# Varying a minibinder against a DUF4224 protein

The target is a DUF4224 domain-containing protein from Burkholderiales.

Target sequence: MKPDPLSTELLQPKELADLTGTANLDQQERILTQDGIPYRRRGNRILVSRYHAREWLSGRVVTPARGVNLGLVT

Starting binder: SLRRVFWRIVVEELGEPSEEIMDILLRIFIRFRREIRERFGVSDSELSEEELEIAAKEIAREHIEKAKKNGLASILPALNN

Co-folded model of the target and the binder:
Amino acid sequence: MKPDPLSTELLQPKELADLTGTANLDQQERILTQDGIPYRRRGNRILVSRYHAREWLSGRVVTPARGVNLGLVT
Amino acid sequence: SLRRVFWRIVVEELGEPSEEIMDILLRIFIRFRREIRERFGVSDSELSEEELEIAAKEIAREHIEKAKKNGLASILPALNN
Repeated sequence: MKPDPLSTELLQPKELADLTGTANLDQQERILTQDGIPYRRRGNRILVSRYHAREWLSGRVVTPARGVNLGLVT
Repeated sequence: SLRRVFWRIVVEELGEPSEEIMDILLRIFIRFRREIRERFGVSDSELSEEELEIAAKEIAREHIEKAKKNGLASILPALNN
């Protein structure tokens, strides 16, 4: 069991799987990119902050350091 | 897209949500996306805007109407449990 001090700020693994419909990291990344949901891939993990997910849901565009693919927003 | 349809329904039923309610709505959206996959057997990305609108209206409005009838407290306690 390892401590994870960011667990409340990030989507839980189950939530990420429910959001994307898959547990496969490459597929999760592809789906998040298609949806335009901000994320970071760190090794064998994909991290989605609750803050960015809430902003995406409401249609507010966050100006990120890493760039969000706005071409998927119609 | 499902996000746009979902958000439009939320605003129509609840108005502009507070920041506190946004975490609740995010959890509802994630569950809603799963329910659509289960109901239709395909990803919501494969559904048309008309199909998404019909499905979203049925599911999201039902959840929002229950919250309205039970008051906003029922949304918060249920998510805290």

All structures and binding outcomes here are computed predictions, not measurements.

## 1. What does p.Ile30Tyr do?

In the binder's helix 2, Ile30 rests against target Glu15, Asp18 and Leu19.

Result: The change is predicted to diminish binding, so the start remains the working design. Tyrosine keeps those neighbours, but binder Arg37 loses a hydrogen bond while binder Trp7 gains one. The bulkier ring may shift the fit.

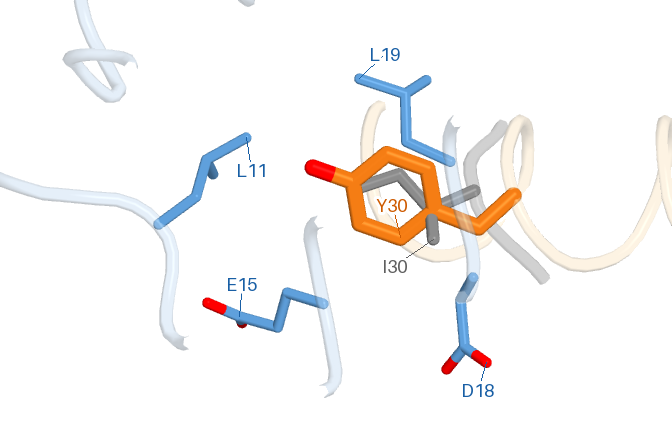
p.Ile30Tyr, with the old side chain gray, the new one orange, and target Leu11, Glu15, Asp18 and Leu19 blue. The close-ups each come from a single predicted structure, whose polar contacts are dashed; a bond that most other predictions lack is treated as absent in the text.

## 2. How do p.Met22Tyr and p.Arg37His fare?

Along helix 2, Met22 touches target Arg54, while Arg37 meets target Gly21 and hydrogen-bonds to Asp18's backbone.

Result: This mutant is expected to be a weaker binder and is dropped. Tyr22 adds contact with target Ser58, but His37, perhaps too short, loses the hydrogen bond. Binder Arg3 loses one too.

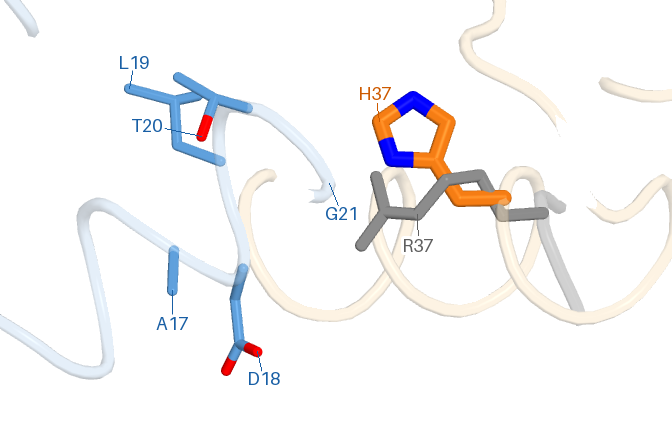
p.Arg37His beside target Ala17 through Gly21.

## 3. Does p.Arg34Lys matter?

Helix 2's Arg34 forms a salt bridge with target Asp18, near the target's positively charged Lys14.

Result: Predicted binding holds level, and arginine stays. Lysine loses the bridge, which therefore seems dispensable.

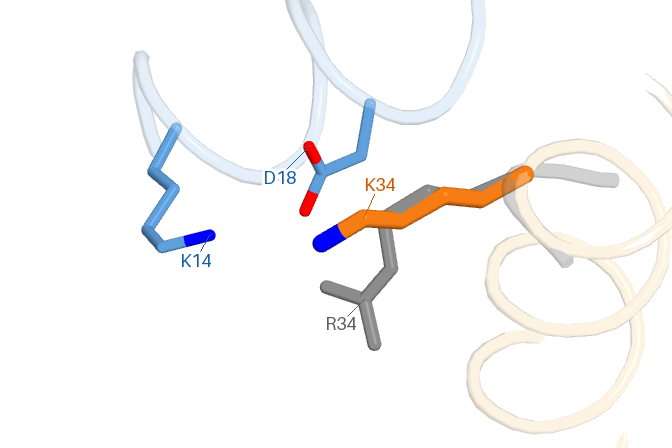
p.Arg34Lys with target Lys14 and Asp18.

## 4. What about p.Met22Leu?

The binder's Met22 lies against target Arg54.

Result: Binding is expected to be similar, so methionine stays. Leucine keeps the contact, suggesting that either hydrophobic side chain can lean on arginine's long stem.

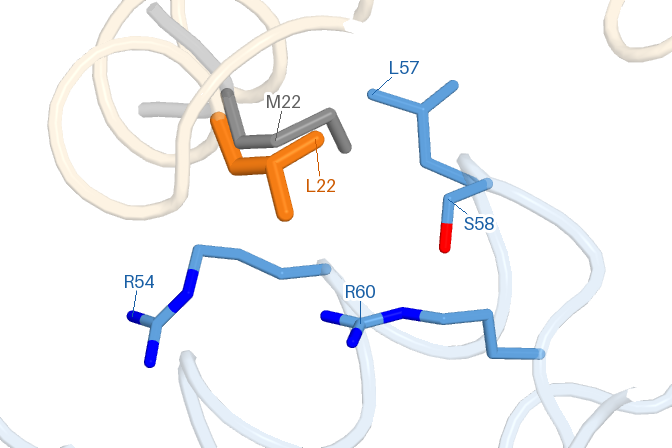
p.Met22Leu among target Arg54, Leu57, Ser58 and Arg60.

## 5. What comes of p.Asp23Glu and p.Arg34Pro?

These helix 2 residues form salt bridges with target Arg54 and Asp18, respectively.

Result: Little difference in binding is predicted, and neither is kept. The longer Glu23 reaches both target Arg50 and Arg54, and binder Arg31 takes over the Asp18 bridge. These gains may offset proline's usual strain on a helix and binder Arg37's lost contacts.

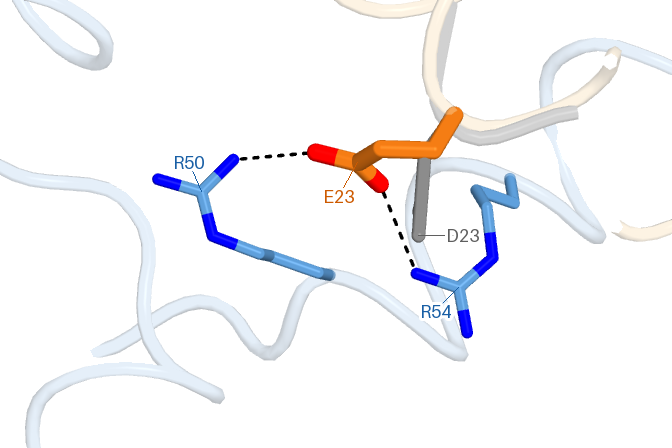
p.Asp23Glu facing target Arg50 and Arg54.

## 6. What follows p.Leu25Phe and p.Arg33Tyr?

In helix 2, Leu25 grazes target Leu57. Arg33 touches target Leu19, hydrogen-bonds to its backbone and forms a salt bridge with target Asp35.

Result: The pair is predicted to diminish binding and is discarded. Phe25 remains peripheral. Tyr33 loses the backbone bond and offers Asp35 only a neutral hydrogen bond, a plausible source of the cost.

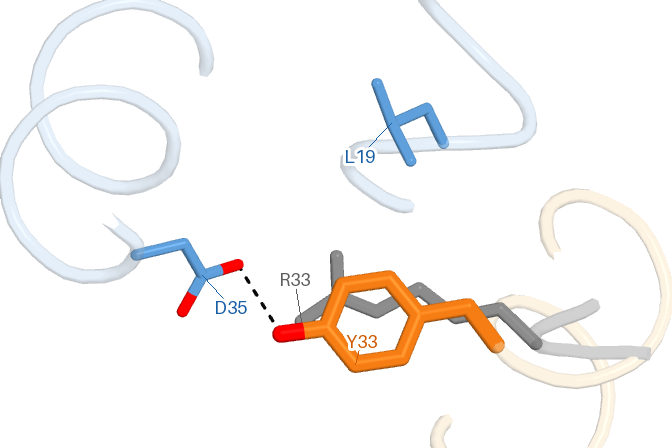
p.Arg33Tyr with target Leu19 and Asp35.

## 7. How does p.Phe32Val fare?

Phe32, also in helix 2, has no lasting contact with the target.

Result: Valine is predicted to boost binding and enters the working design. It makes no lasting contact either, so the interface does not explain the gain.

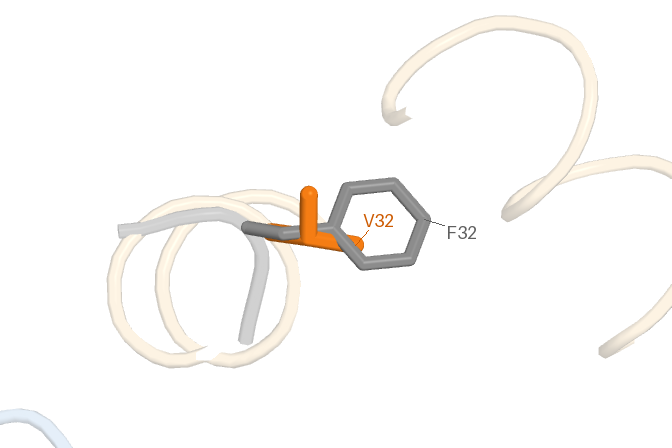
p.Phe32Val, with no target residue close enough to draw.

## 8. What do p.Arg3Gln, p.Leu26Glu, p.Phe29Tyr and p.Arg37Tyr do?

Helix 1's Arg3 lies on target Trp56 and Leu57, hydrogen-bonding to the latter's backbone. In helix 2, Leu26 contacts target Ala53, Arg54 and Leu57, Phe29 covers target Leu19, Trp56 and Leu57, and Arg37 reaches target Asp18 and Gly21.

Result: A far weaker binder is expected, and the set is dropped. No reliable placement emerges. Putting charged Glu26 against a largely hydrophobic patch may hurt, but the four effects cannot be separated.

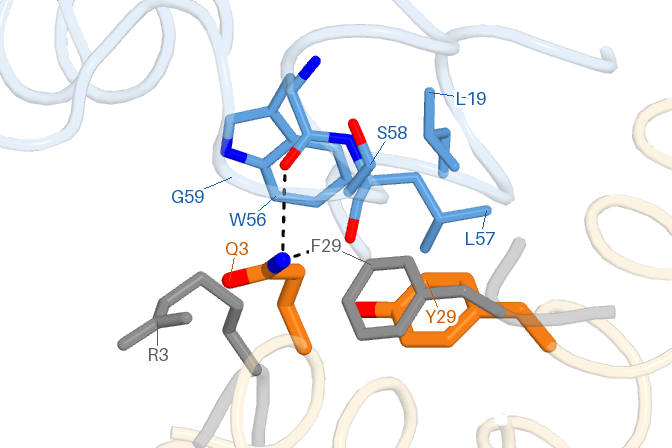
p.Arg3Gln and p.Phe29Tyr with target Leu19, Trp56 and Leu57.

## 9. What about p.Arg4Thr and p.Phe6Gly?

On helix 1, Arg4 brushes target Thr74 and Phe6 presses against target Leu57.

Result: The changes are predicted to diminish binding sharply and are left behind. Neither new residue holds a contact, and binder Trp7 also leaves Leu57. Glycine removes the ring and may loosen the helix, making it the likelier cause.

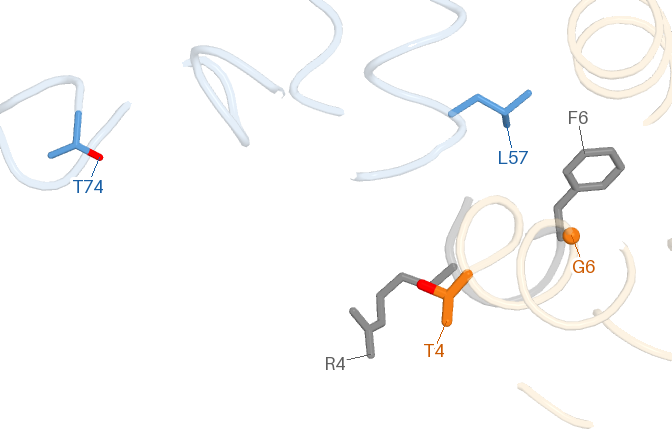
p.Arg4Thr and p.Phe6Gly with target Leu57 and Thr74.

## 10. What comes of p.Ile21Asp, p.Leu25Val, p.Ala60Met and p.Arg61Lys?

The first two sit in helix 2 and the others in helix 3. Only Leu25 reaches the target, skimming its Leu57.

Result: This mutant is expected to be a stronger binder, and all four changes join the working design. The contacts are unchanged, leaving the reason unclear.

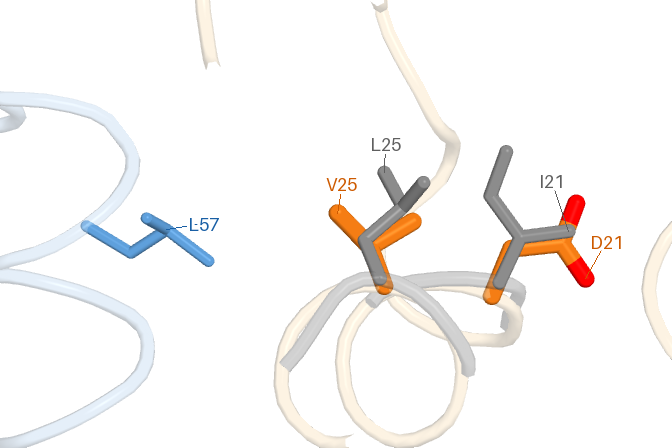
p.Leu25Val and p.Ile21Asp with target Leu57.

## 11. How do p.Arg3Trp and p.Arg27Tyr fare?

Binder Arg3 engages target Trp56 and Leu57, while helix 2's Arg27 sits near the like-charged target Arg50.

Result: Predicted binding falls steeply, and both are rejected. The binder's placement becomes uncertain. Rigid tryptophan may be unable to reproduce Arg3's hydrogen bond, though Tyr27 could contribute.

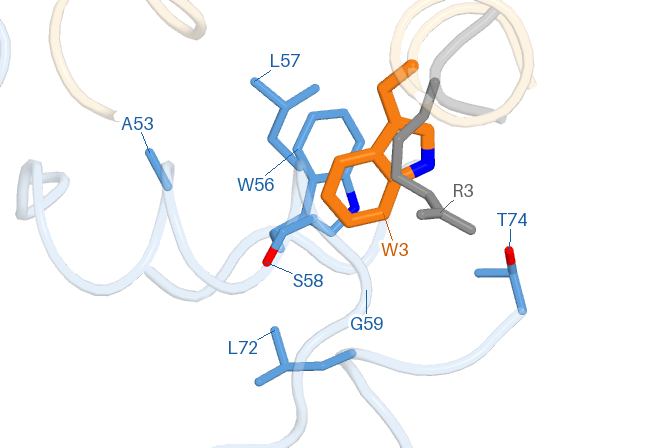
p.Arg3Trp laid onto the earlier design's pose, near target Trp56, Leu57 and Ser58.

## 12. Do p.Ile28Leu and p.Glu62Lys matter?

Neither helix 2's Ile28 nor helix 3's Glu62 consistently touches the target.

Result: Together they are predicted to boost binding, and both are carried forward. The new residues also stay off the interface, so an effect on the binder's own fold is possible but unproven.

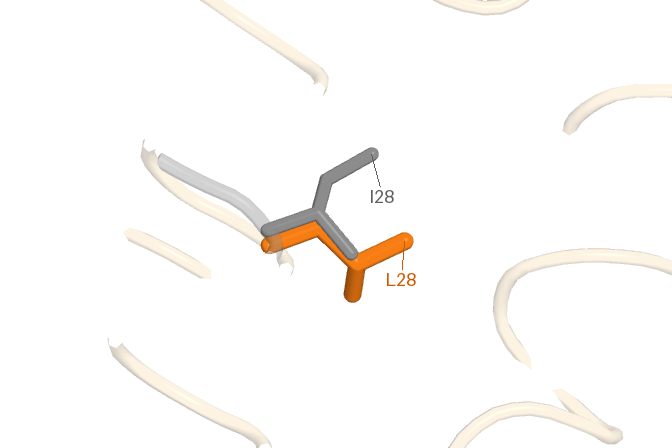
p.Ile28Leu, with no target residue within drawing range.

## 13. What follows p.Val10Ala, p.Asp21Glu, p.Met22Glu and p.Arg27Lys?

Binder Val10 (helix 1) and Asp21 lie off the interface. Met22 touches target Arg54, and Arg27 now forms a salt bridge with target Glu15.

Result: Comparable binding is expected, and none is adopted. Glu22 pairs with target Arg54 and Arg60 but approaches the target's negative Glu55, while Lys27 loses its bridge. The effects may cancel.

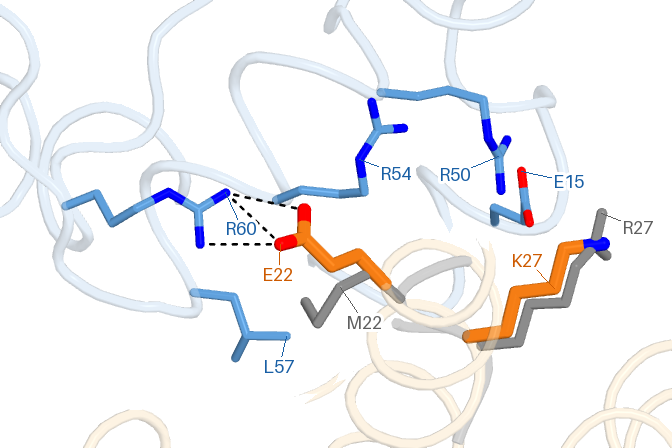
p.Met22Glu and p.Arg27Lys with target Glu15, Arg50, Arg54 and Arg60.

## 14. What do p.Met22Glu, p.Arg27Ser, p.Ile30Leu and p.Phe40Ile do?

All lie in helix 2. Met22 meets target Arg54, Arg27 pairs with target Glu15, Ile30 rests on target Asp18 and Leu19, and Phe40 has no regular partner.

Result: The mutant is expected to be a much weaker binder and is set aside. Glu22 bridges to target Arg60, but Ser27 loses Glu15, which Leu30 now touches. Binder Phe29, Arg33 and Arg37 each lose an interaction, suggesting that this stretch sits less snugly.

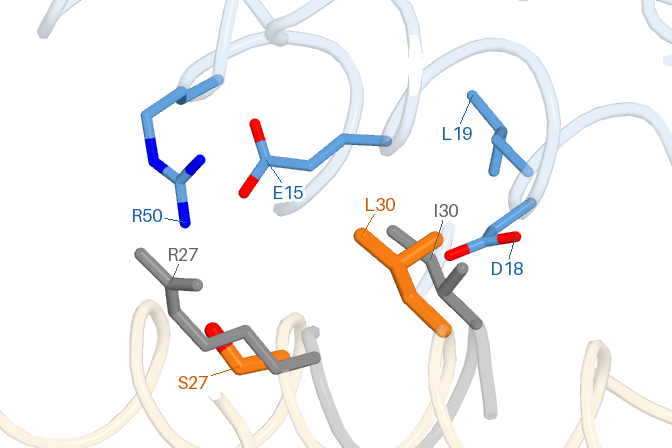
p.Ile30Leu and p.Arg27Ser with target Glu15, Asp18, Leu19 and Arg50.

## 15. What about p.Met22Gln and p.Phe29Val?

Binder Met22 touches target Arg54, and Phe29 spans target Leu19, Trp56 and Leu57.

Result: The pair is predicted to diminish binding greatly and is not kept. Gln22 adds a hydrogen bond to target Arg60, but Val29 reaches only Leu57. Valine is probably too small to cover this hydrophobic patch.

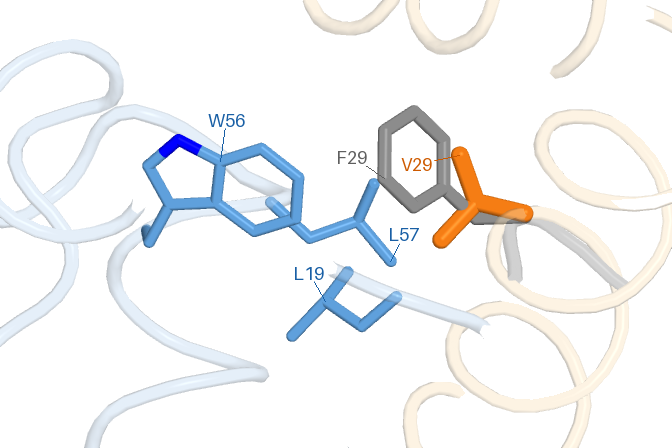
p.Phe29Val against target Leu19, Trp56 and Leu57.

## 16. How do p.Met22Glu, p.Val25Ile, p.Phe29Tyr and p.Ala73Pro fare?

Binder Met22 and Phe29 start with those same contacts. Val25 grazes target Leu57, and helix 4's Ala73 is off the interface.

Result: Predicted binding is about equal, so the working design stands. Glu22 pairs with target Arg54 and Arg60. Tyr29 keeps phenylalanine's partners, suggesting that an aromatic ring is what this position needs.

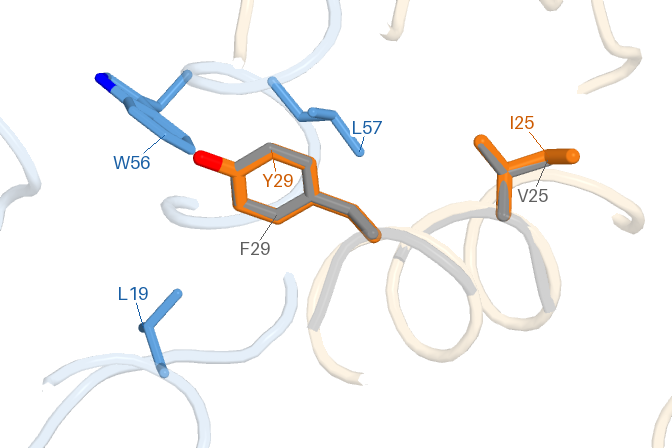
p.Phe29Tyr and p.Val25Ile with target Leu19, Trp56 and Leu57.

## 17. Does p.Glu16Pro matter?

Glu16 occupies a binder loop with no persistent target contact.

Result: Binding is expected to stay much the same, and glutamate remains. Proline gains no contact, and the loop apparently accommodates its rigidity.

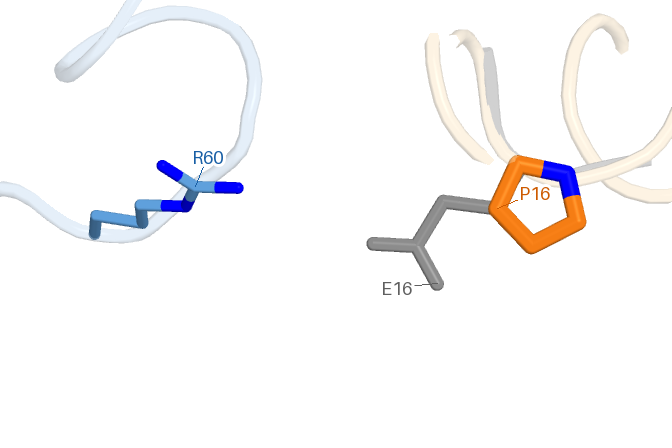
p.Glu16Pro with target Arg60.

## 18. What comes of p.Arg3Asp, p.Glu16Asp, p.Leu26Lys and p.Arg33Lys?

Apart from Glu16, all sit at the interface. Binder Arg3 and Leu26 share target Leu57, and Arg33 links target Leu19 and Asp35.

Result: Far weaker binding is predicted, with no dependable bound arrangement, and the set is rejected. Reversing the charge at position 3 and adding one at hydrophobic position 26 are both plausible causes.

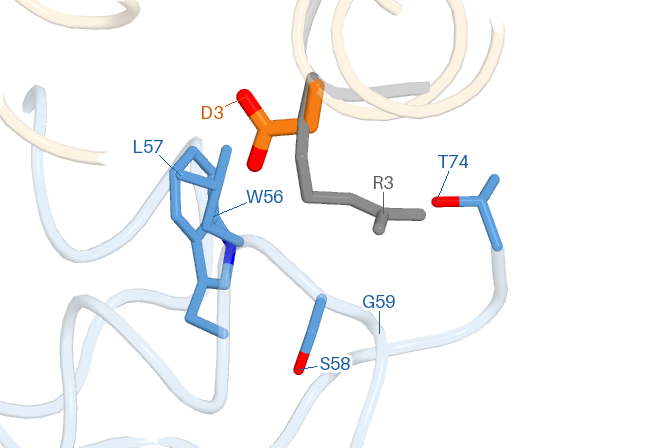
p.Arg3Asp laid onto the earlier design's pose, near target Trp56, Leu57 and Ser58.

## 19. What do p.Glu16Asn and p.Ile30Leu do?

Binder Glu16 lacks a regular target partner, while Ile30 sits against target Asp18 and Leu19.

Result: This mutant is expected to be a much weaker binder and is dropped. Asn16 brushes target Val61 and Leu30 adds target Glu15, while binder Arg27 loses its salt bridge and Arg37 its hydrogen bond. Since position 16 tolerates proline, leucine's different branching is the likelier cause.

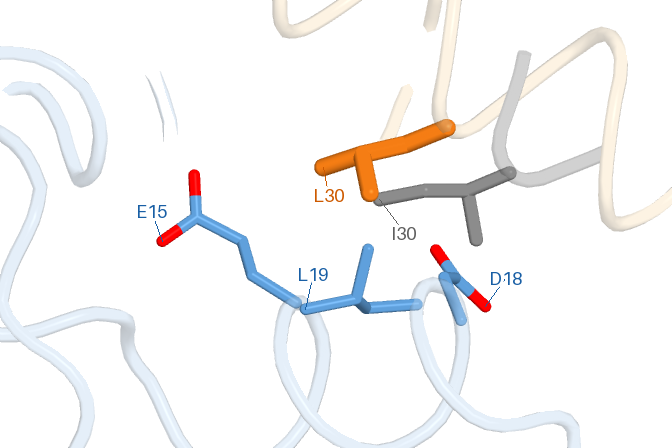
p.Ile30Leu with target Glu15, Asp18 and Leu19.

## What does this target want from a binder?

The best design is mutant 12, predicted to bind far more strongly than the start. It carries p.Ile21Asp, p.Leu25Val, p.Ile28Leu, p.Phe32Val, p.Ala60Met, p.Arg61Lys and p.Glu62Lys, all at or beyond the edge of the interface.

Final binder: SLRRVFWRIVVEELGEPSEEDMDIVLRLFIRVRREIRERFGVSDSELSEEELEIAAKEIMKKHIEKAKKNGLASILPALNN

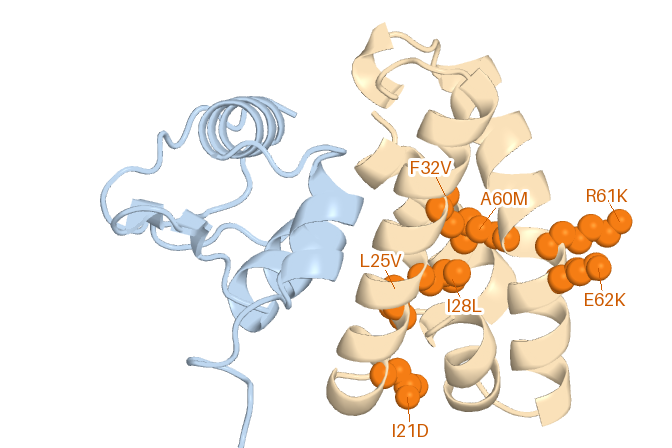
The final complex, with the target pale blue, the binder pale orange and side chains that differ from the start as orange spheres.

The predictions favor hydrophobic cover for target Leu19, Trp56 and Leu57, supplied by binder Phe6, Trp7, Leu26, Ile30 and an aromatic ring at 29. Around these, they favor arginines at binder positions 3, 33 and 37 that hydrogen-bond to the target's backbone, with Arg33 also pairing with target Asp35. Binder positions 22 and 34 appear more forgiving, and extra salt bridges bring no clear predicted gain.

They disfavor replacing binder Arg3, charging position 26, shrinking 6 or 29, and placing tyrosine or leucine at 30. Of these warnings, only the one against Tyr30 rests on a single change, while the rest are inferred from combinations.